# An antibody Fv against the HigA antitoxin

Our target is the HigA family addiction module antitoxin from Ruminococcus flavefaciens: MNEHIQFHPGYYLQEIIVDMNITVEEFSEITKINKEEINSILDGKIPVNADISKKLSDALCLSEELWLNLQKHYDEFVHNER

Our starting binder is an antibody Fv: VH: QVQLVQSGAEVKKPGSSVKVSCKASGGNILSYLISWVRQAPGQGLEWMGWIMGALGQTNYAQKFQGRVIITADESSNTAYMELNSLKSEDTAVYYCAKNRDEKTSSGRLTPTRGLGIWGQGTMVTVSS VL: DIVLTQTPLSLPVSLGDQASISCRSSQSLLHSDGNTYLHWYLQKPGQSPKLLIYKVSNRASGVPDRFSGSGSGTDFTLKISRVEAEDLGVYFCSQAVQGYRATFGAGTKLELK

Backbone model:
Amino acid sequence: MNEHIQFHPGYYLQEIIVDMNITVEEFSEITKINKEEINSILDGKIPVNADISKKLSDALCLSEELWLNLQKHYDEFVHNER
Amino acid sequence: QVQLVQSGAEVKKPGSSVKVSCKASGGNILSYLISWVRQAPGQGLEWMGWIMGALGQTNYAQKFQGRVIITADESSNTAYMELNSLKSEDTAVYYCAKNRDEKTSSGRLTPTRGLGIWGQGTMVTVSS
Amino acid sequence: DIVLTQTPLSLPVSLGDQASISCRSSQSLLHSDGNTYLHWYLQKPGQSPKLLIYKVSNRASGVPDRFSGSGSGTDFTLKISRVEAEDLGVYFCSQAVQGYRATFGAGTKLELK
């Protein structure tokens, strides 16, 4: 059957930042994730790892497991696209 | 390709509630950014709210805060919009719509926030 | 809320005419990410709205190149180079600069003279 597309966690993170109506710099201050890492996640260039997921979870009231599962599903999707 | 098919027309009494469904095919509803928009007869378009099903995140227009509940269900691949405490001015066609994506320069998908795929609409008539 | 003002509200044309529709915003639609979140939709009689143009000037899939969008900041224009019968209907502009709290213009009805 059709493979269901899975997005990099950065896809969702971008919309959270926009919904908060703040800059990446402000988001960096809130999360304690440096803005270079945030920009790399938004571009889908680096994964959300355990450290990043904890910082996101602490700042956004979303679970660490949520972010890690999004990354895992994306990684599996990319692997299966071959 | 993705399609959104909505539930059928409903006639409701003032003070009651309506729950409109929006079933996705050709994709996973939880992955999408789904908006609900309504259109009163002969009128323009009015955004009601949005759901990011993958994150369980919703946001509602101020006008509908407290009256609208937007949800998504993975097992049925369906999004829902429930509007409570109906009034005659809630008579409208209700649409679900999926955000259009585009590729970034790095080749990743990002939302445009333009509503690229629309359900067929559900007429809800509120009359005494 | 950001208010979008469309002019004209009714645009009578003959087939083959050029048509131009204006959308003006109460505040800039340029987001700090460098994107301008202004979109155009067409709603034909009895149908759902259809996305024509996203982010000012990008045509959605299957939209003919006789449709073009332009503008920046607060002033935007949709042009149709040669109106065809299938183009008749109501055109809405929409903004999404403040996240997904979209607002819509009141619409411009493109109709035959």

I mark heavy-chain residues H: and light-chain residues L:, leaving target residues unprefixed. Numbering runs sequentially along each chain. Every structure and change in binding here is a computed prediction, not an experimental observation.

The site centres on a helix bearing Tyr11, Tyr12, Glu15, Val18 and Asp19. Around it lie Phe7 in a loop, the hydrophobic Leu66, Trp67 and Leu70, and an edge at Asp43 and Gly44. We compare each candidate with the parent, the best design so far.

## The heavy-chain loops and CDR-L3

We begin with H:D101V. In CDR-H3, H:Asp101 rests against Phe7 and Tyr11 and hydrogen-bonds to that tyrosine. Predicted affinity is far lower, and the antibody cannot be placed reliably on the target. Valine's side chain cannot make the hydrogen bond, which may be the cause.

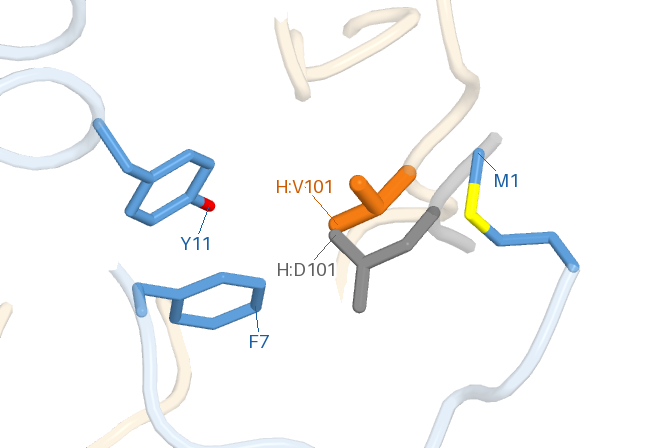
H:D101V, old side chain in gray and new in orange, with the target's Met1, Phe7 and Tyr11 in blue. Throughout, dashed lines are the polar contacts of just the one model drawn; a bond that most other predictions lack is treated as absent in the text.

Next comes H:G27A, at a CDR-H1 glycine that grazes His4. Predicted affinity hardly moves, so the parent stays. Alanine also only grazes His4, and although H:Ser31 gains a hydrogen bond to the Ile5 backbone, the added methyl seems to have little to grip.

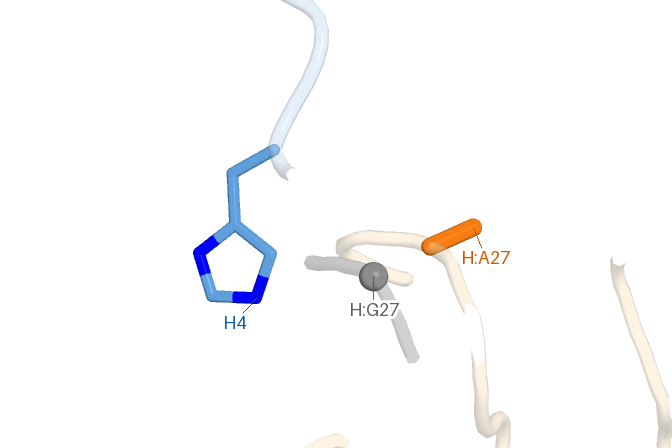
H:G27A beside the target's His4.

Now consider L:Y100G, which removes a CDR-L3 ring lying against Asp19. The result is a predicted gain, and this becomes the parent. Glycine scarcely reaches Asp19. H:Arg108 gains a hydrogen bond to the Leu42 backbone, while some heavy-chain packing on Tyr12 and Leu66 disappears. Perhaps the ring crowded a carboxylate that prefers polar company, but the contacts don't settle it.

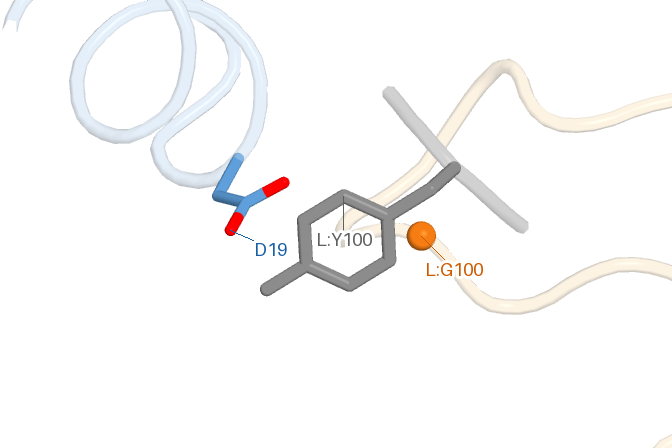
L:Y100G beside the target's Asp19.

H:D101V + H:L109G changes the aspartate bonded to Tyr11 together with a CDR-H3 leucine that sits on Phe7. We get a large predicted loss, with no trustworthy placement of the antibody. The valine edit did as much alone, so we learn little about the leucine.

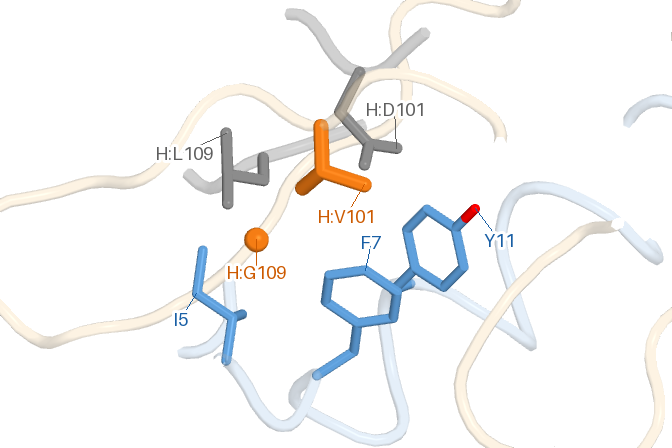
H:D101V + H:L109G with the target's Ile5, Phe7 and Tyr11.

What about H:R100P? This CDR-H3 arginine has no lasting contact with the target. Predicted affinity falls steeply, and the binding geometry becomes uncertain. Proline restricts the backbone, and here it probably distorts the stretch between H:Asn99 and H:Asp101, both hydrogen-bond partners of Tyr11.

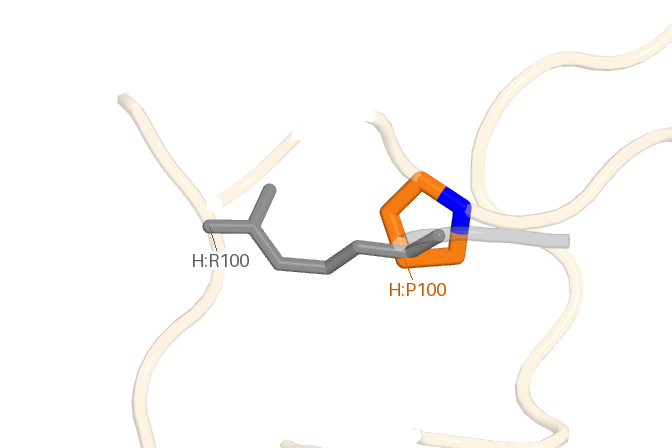
H:R100P laid onto the parent's pose, with no target residue near enough to draw.

In H:G26R + H:R113G, the CDR-H1 glycine brushes Glu3 and His4, while the CDR-H3 arginine forms salt bridges with Glu15 and Asp19 and leans on Val18. Predicted affinity is lower. The new H:Arg26 lies against Glu3, H:Gly113 holds nothing, and H:Arg108 loses its bonds to Leu42 and Asp43. Removing a positive charge from the acidic pair is a plausible cause, though the edits aren't separated.

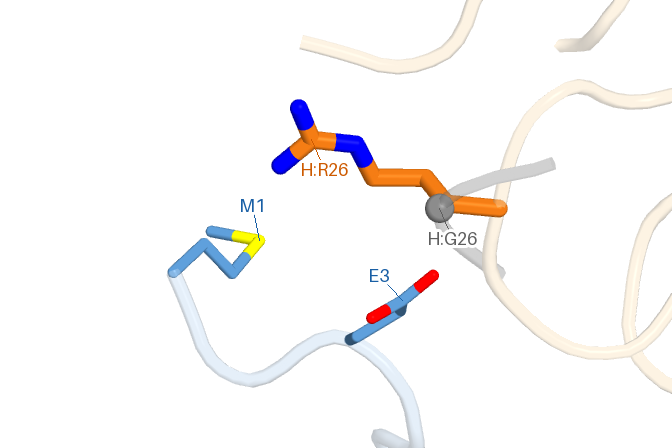
H:G26R with the target's Met1 and Glu3.

H:G27I + H:L33F alters CDR-H1 at the glycine near His4 and at a leucine resting on Tyr11 and Glu15. The predicted loss is large. Isoleucine just reaches Glu3, and phenylalanine keeps Glu15 but leaves Tyr11. H:Asn99 also loses its bond to Tyr11, and H:Leu55 comes off Trp67 and Leu70. Added bulk at either position may shift how the heavy chain sits.

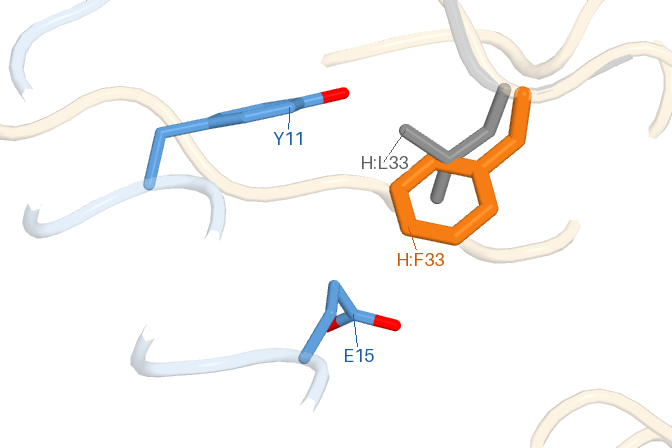
H:L33F with the target's Tyr11 and Glu15.

## Along the central helix

Take H:Q57R, in CDR-H2, where the glutamine lies against Leu62. Predicted affinity is higher, and we carry the edit forward. Arginine settles on Ile16, H:Leu55 regains Tyr12 and Leu66, and H:Thr110 hydrogen-bonds to Gln14. A long side chain with a positive tip likely suits a hydrophobic spot near acidic residues, although it forms no salt bridge in this candidate.

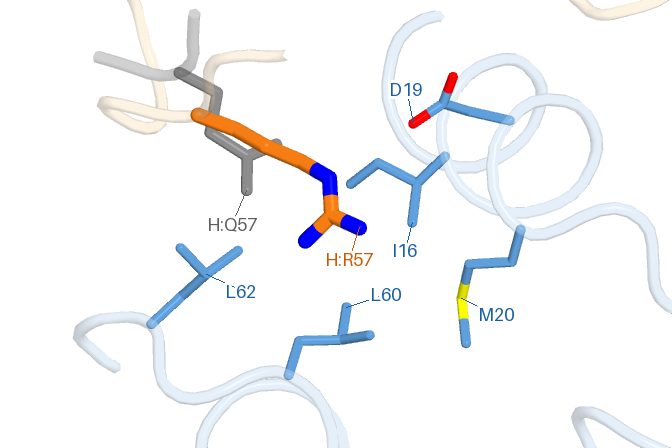
H:Q57R with the target's Ile16, Asp19, Met20 and Leu62.

H:L109F + L:G99Y puts rings in place of the leucine on Ile5 and Phe7 and a CDR-L3 glycine skimming Glu15 and Val18. This gives a predicted loss. Phenylalanine adds contact with Tyr11, and the new tyrosine meets Glu15 while its backbone hydrogen-bonds to Asp19. However, H:Leu55 leaves Tyr12 and H:Thr110 loses its bond to Gln14. The new contacts may come at the expense of the existing fit.

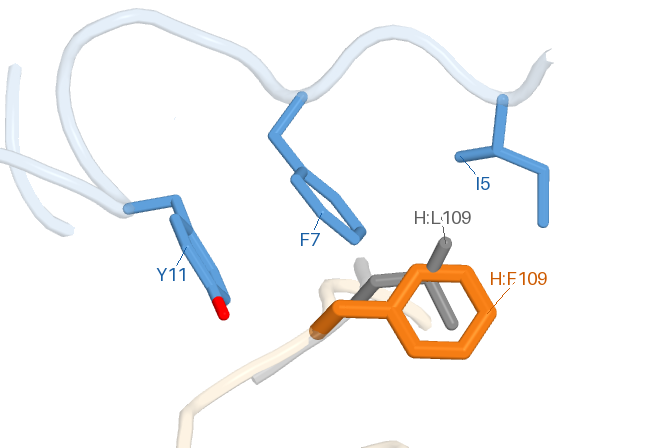
H:L109F with the target's Ile5, Phe7 and Tyr11.

With H:W50K + L:A96S, we replace a CDR-H2 tryptophan lying on Asp19 and a CDR-L3 alanine without a regular target partner. Predicted affinity rises, and both edits join the parent. Lysine forms salt bridges with Glu15 and Asp19, while serine just brushes Val18. H:Arg57 now pairs with Asp19 too, although H:Asn59 and H:Thr110 lose their hydrogen bonds to the target. Charge matching is the likeliest explanation, but we cannot exclude a part for the serine.

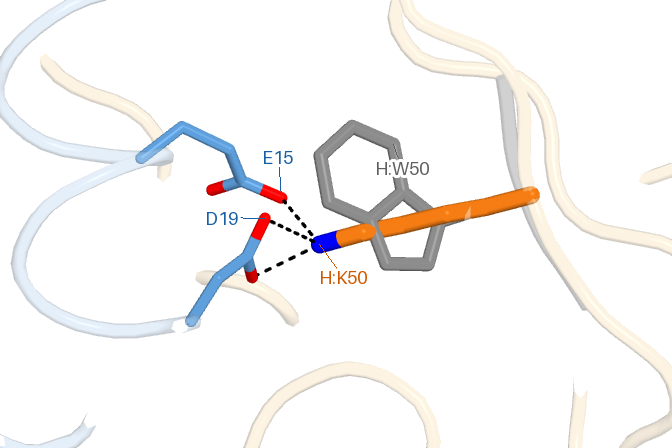
H:W50K with the target's Glu15 and Asp19.

Next is H:P111Y + L:D33A. The CDR-H3 proline sits against Tyr11, and the CDR-L1 aspartate hydrogen-bonds to Gln14. Predicted affinity is much lower. Tyrosine reaches Tyr11 and Glu15, but alanine gives up Gln14, H:Leu33 leaves Tyr11 and Tyr12, and H:Asn99 loses its bond to Tyr11. Crowding around Tyr11, a looser loop and the missing bond to Gln14 could each contribute.

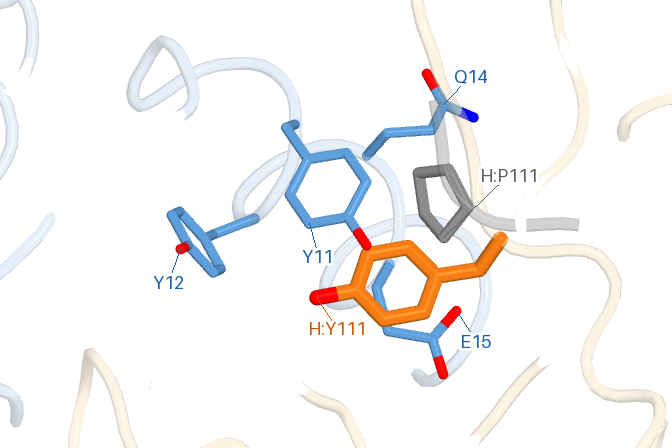
H:P111Y with the target's Tyr11, Tyr12, Gln14 and Glu15.

## The rim and the hydrophobic patch

H:R108I changes a CDR-H3 arginine that lies over Asp43 and Gly44 and hydrogen-bonds to the Asp43 backbone. Predicted affinity is about level, and we keep the parent. Isoleucine covers the same residues plus His8, H:Ser106 bonds to the Asp43 backbone instead, and H:Arg57 loses its salt bridge. These exchanges may roughly cancel.

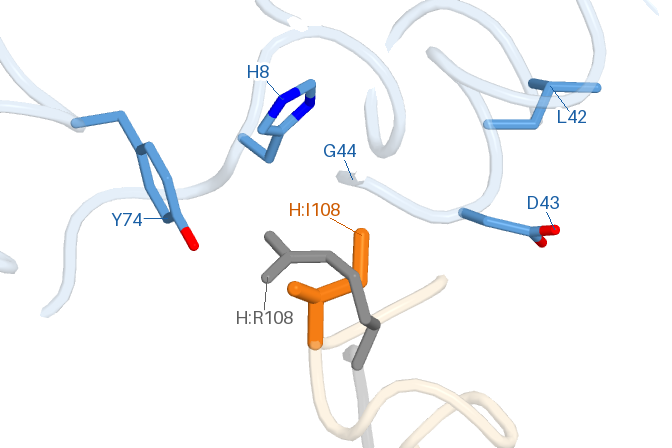
H:R108I with the target's His8, Leu42, Asp43 and Gly44.

H:G26A adds a methyl to a CDR-H1 glycine in faint contact with His4. The prediction is essentially unchanged, so the edit is left behind. Alanine makes no persistent contact, though H:Leu55 picks up Leu62. This position seems too peripheral for a small edit to matter.

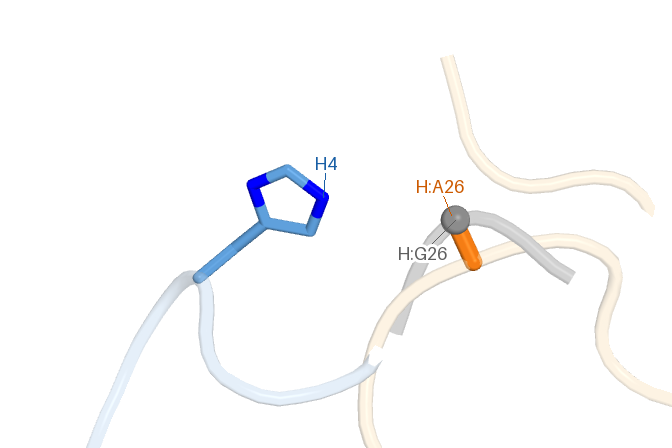
H:G26A beside the target's His4.

In CDR-L1, L:S32L replaces a serine resting on Thr23. Neither a clear gain nor a clear loss is predicted, and the parent stands. Leucine lies against Asn21 and Ile22, L:His31 switches hydrogen-bond partners, and L:Asp33 loses Gln14. The loop appears to trade one arrangement for a comparable one.

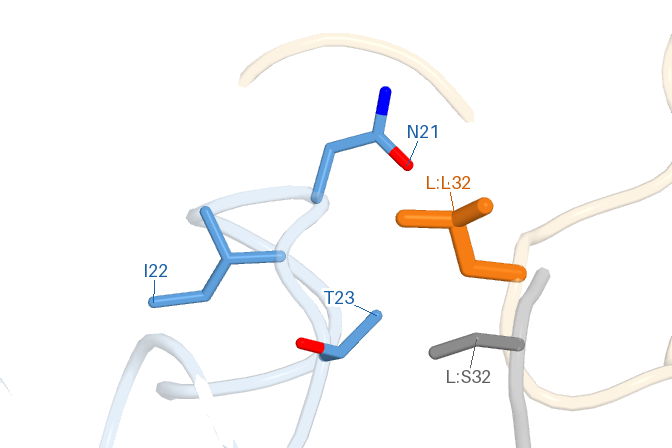
L:S32L with the target's Asn21, Ile22 and Thr23.

H:L55F + L:S96I edits the CDR-H2 leucine nestled against Tyr12, Leu66, Trp67 and Leu70, along with the serine brushing Val18. Predicted affinity stays about the same, and neither edit is kept. Phenylalanine retains the leucine's partners and adds Leu62, while isoleucine finds no stable contact. The patch seems to accommodate a ring, although opposing effects of the edits remain possible.

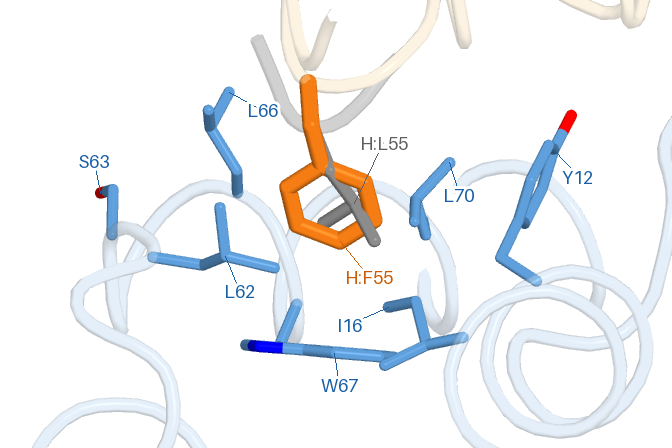
H:L55F with the target's Tyr12, Leu62, Leu66, Trp67 and Leu70.

Now L:H31D. This CDR-L1 histidine sits against Val18 and Asn21 and hydrogen-bonds to the Ile22 backbone. Predicted affinity comes out lower. Aspartate keeps none of those contacts, and H:Leu55 slips off Trp67 and Leu70. A short, negative side chain probably cannot replace the ring's packing and may be unwelcome near an acidic helix.

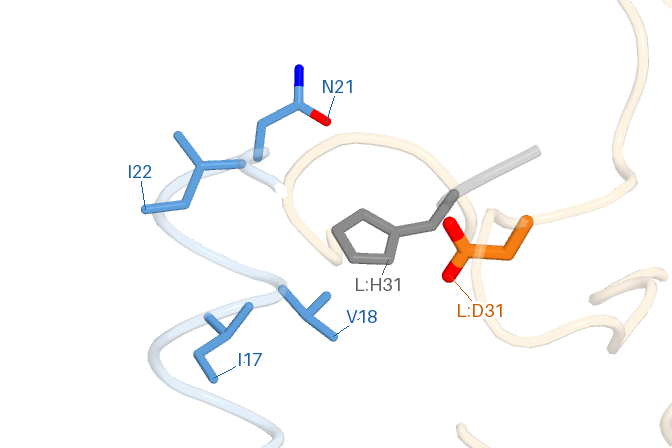
L:H31D with the target's Ile17, Val18, Asn21 and Ile22.

## The whole interface

The best design carries L:Y100G + H:Q57R + H:W50K + L:A96S. Its predicted affinity is far higher than the starting antibody's, and its interface is modelled with confidence.

Here is its sequence: VH: QVQLVQSGAEVKKPGSSVKVSCKASGGNILSYLISWVRQAPGQGLEWMGKIMGALGRTNYAQKFQGRVIITADESSNTAYMELNSLKSEDTAVYYCAKNRDEKTSSGRLTPTRGLGIWGQGTMVTVSS VL: DIVLTQTPLSLPVSLGDQASISCRSSQSLLHSDGNTYLHWYLQKPGQSPKLLIYKVSNRASGVPDRFSGSGSGTDFTLKISRVEAEDLGVYFCSQSVQGGRATFGAGTKLELK

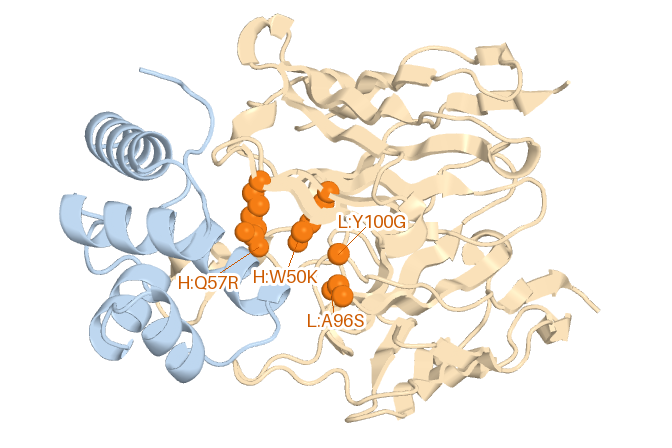
The final complex, target in pale blue and binder in pale orange, with side chains that differ from the start as orange spheres.

So what does this target want? At Glu15 and Asp19, the predictions favor long, positive side chains, supplied by H:Lys50, H:Arg57 and H:Arg113, with the small L:Gly100 in place of a ring.

Around Phe7 and Tyr11, they favor preserving the fit: hydrogen bonds from H:Asn99 and H:Asp101, and modestly sized nonpolar side chains at H:Leu33, H:Leu109 and H:Pro111. The patch from Tyr12 to Leu70 suits a hydrophobic residue such as H:Leu55, and L:His31 supplies a polar ring beside Val18 and Asn21. The rim is more forgiving, with little predicted change from the edits at H:Arg108 and L:Ser32.

The predictions argue against valine for H:Asp101, proline for H:Arg100 and aspartate for L:His31. On the weaker evidence of paired edits, they also discourage removing H:Arg113 or crowding Tyr11 with aromatic rings.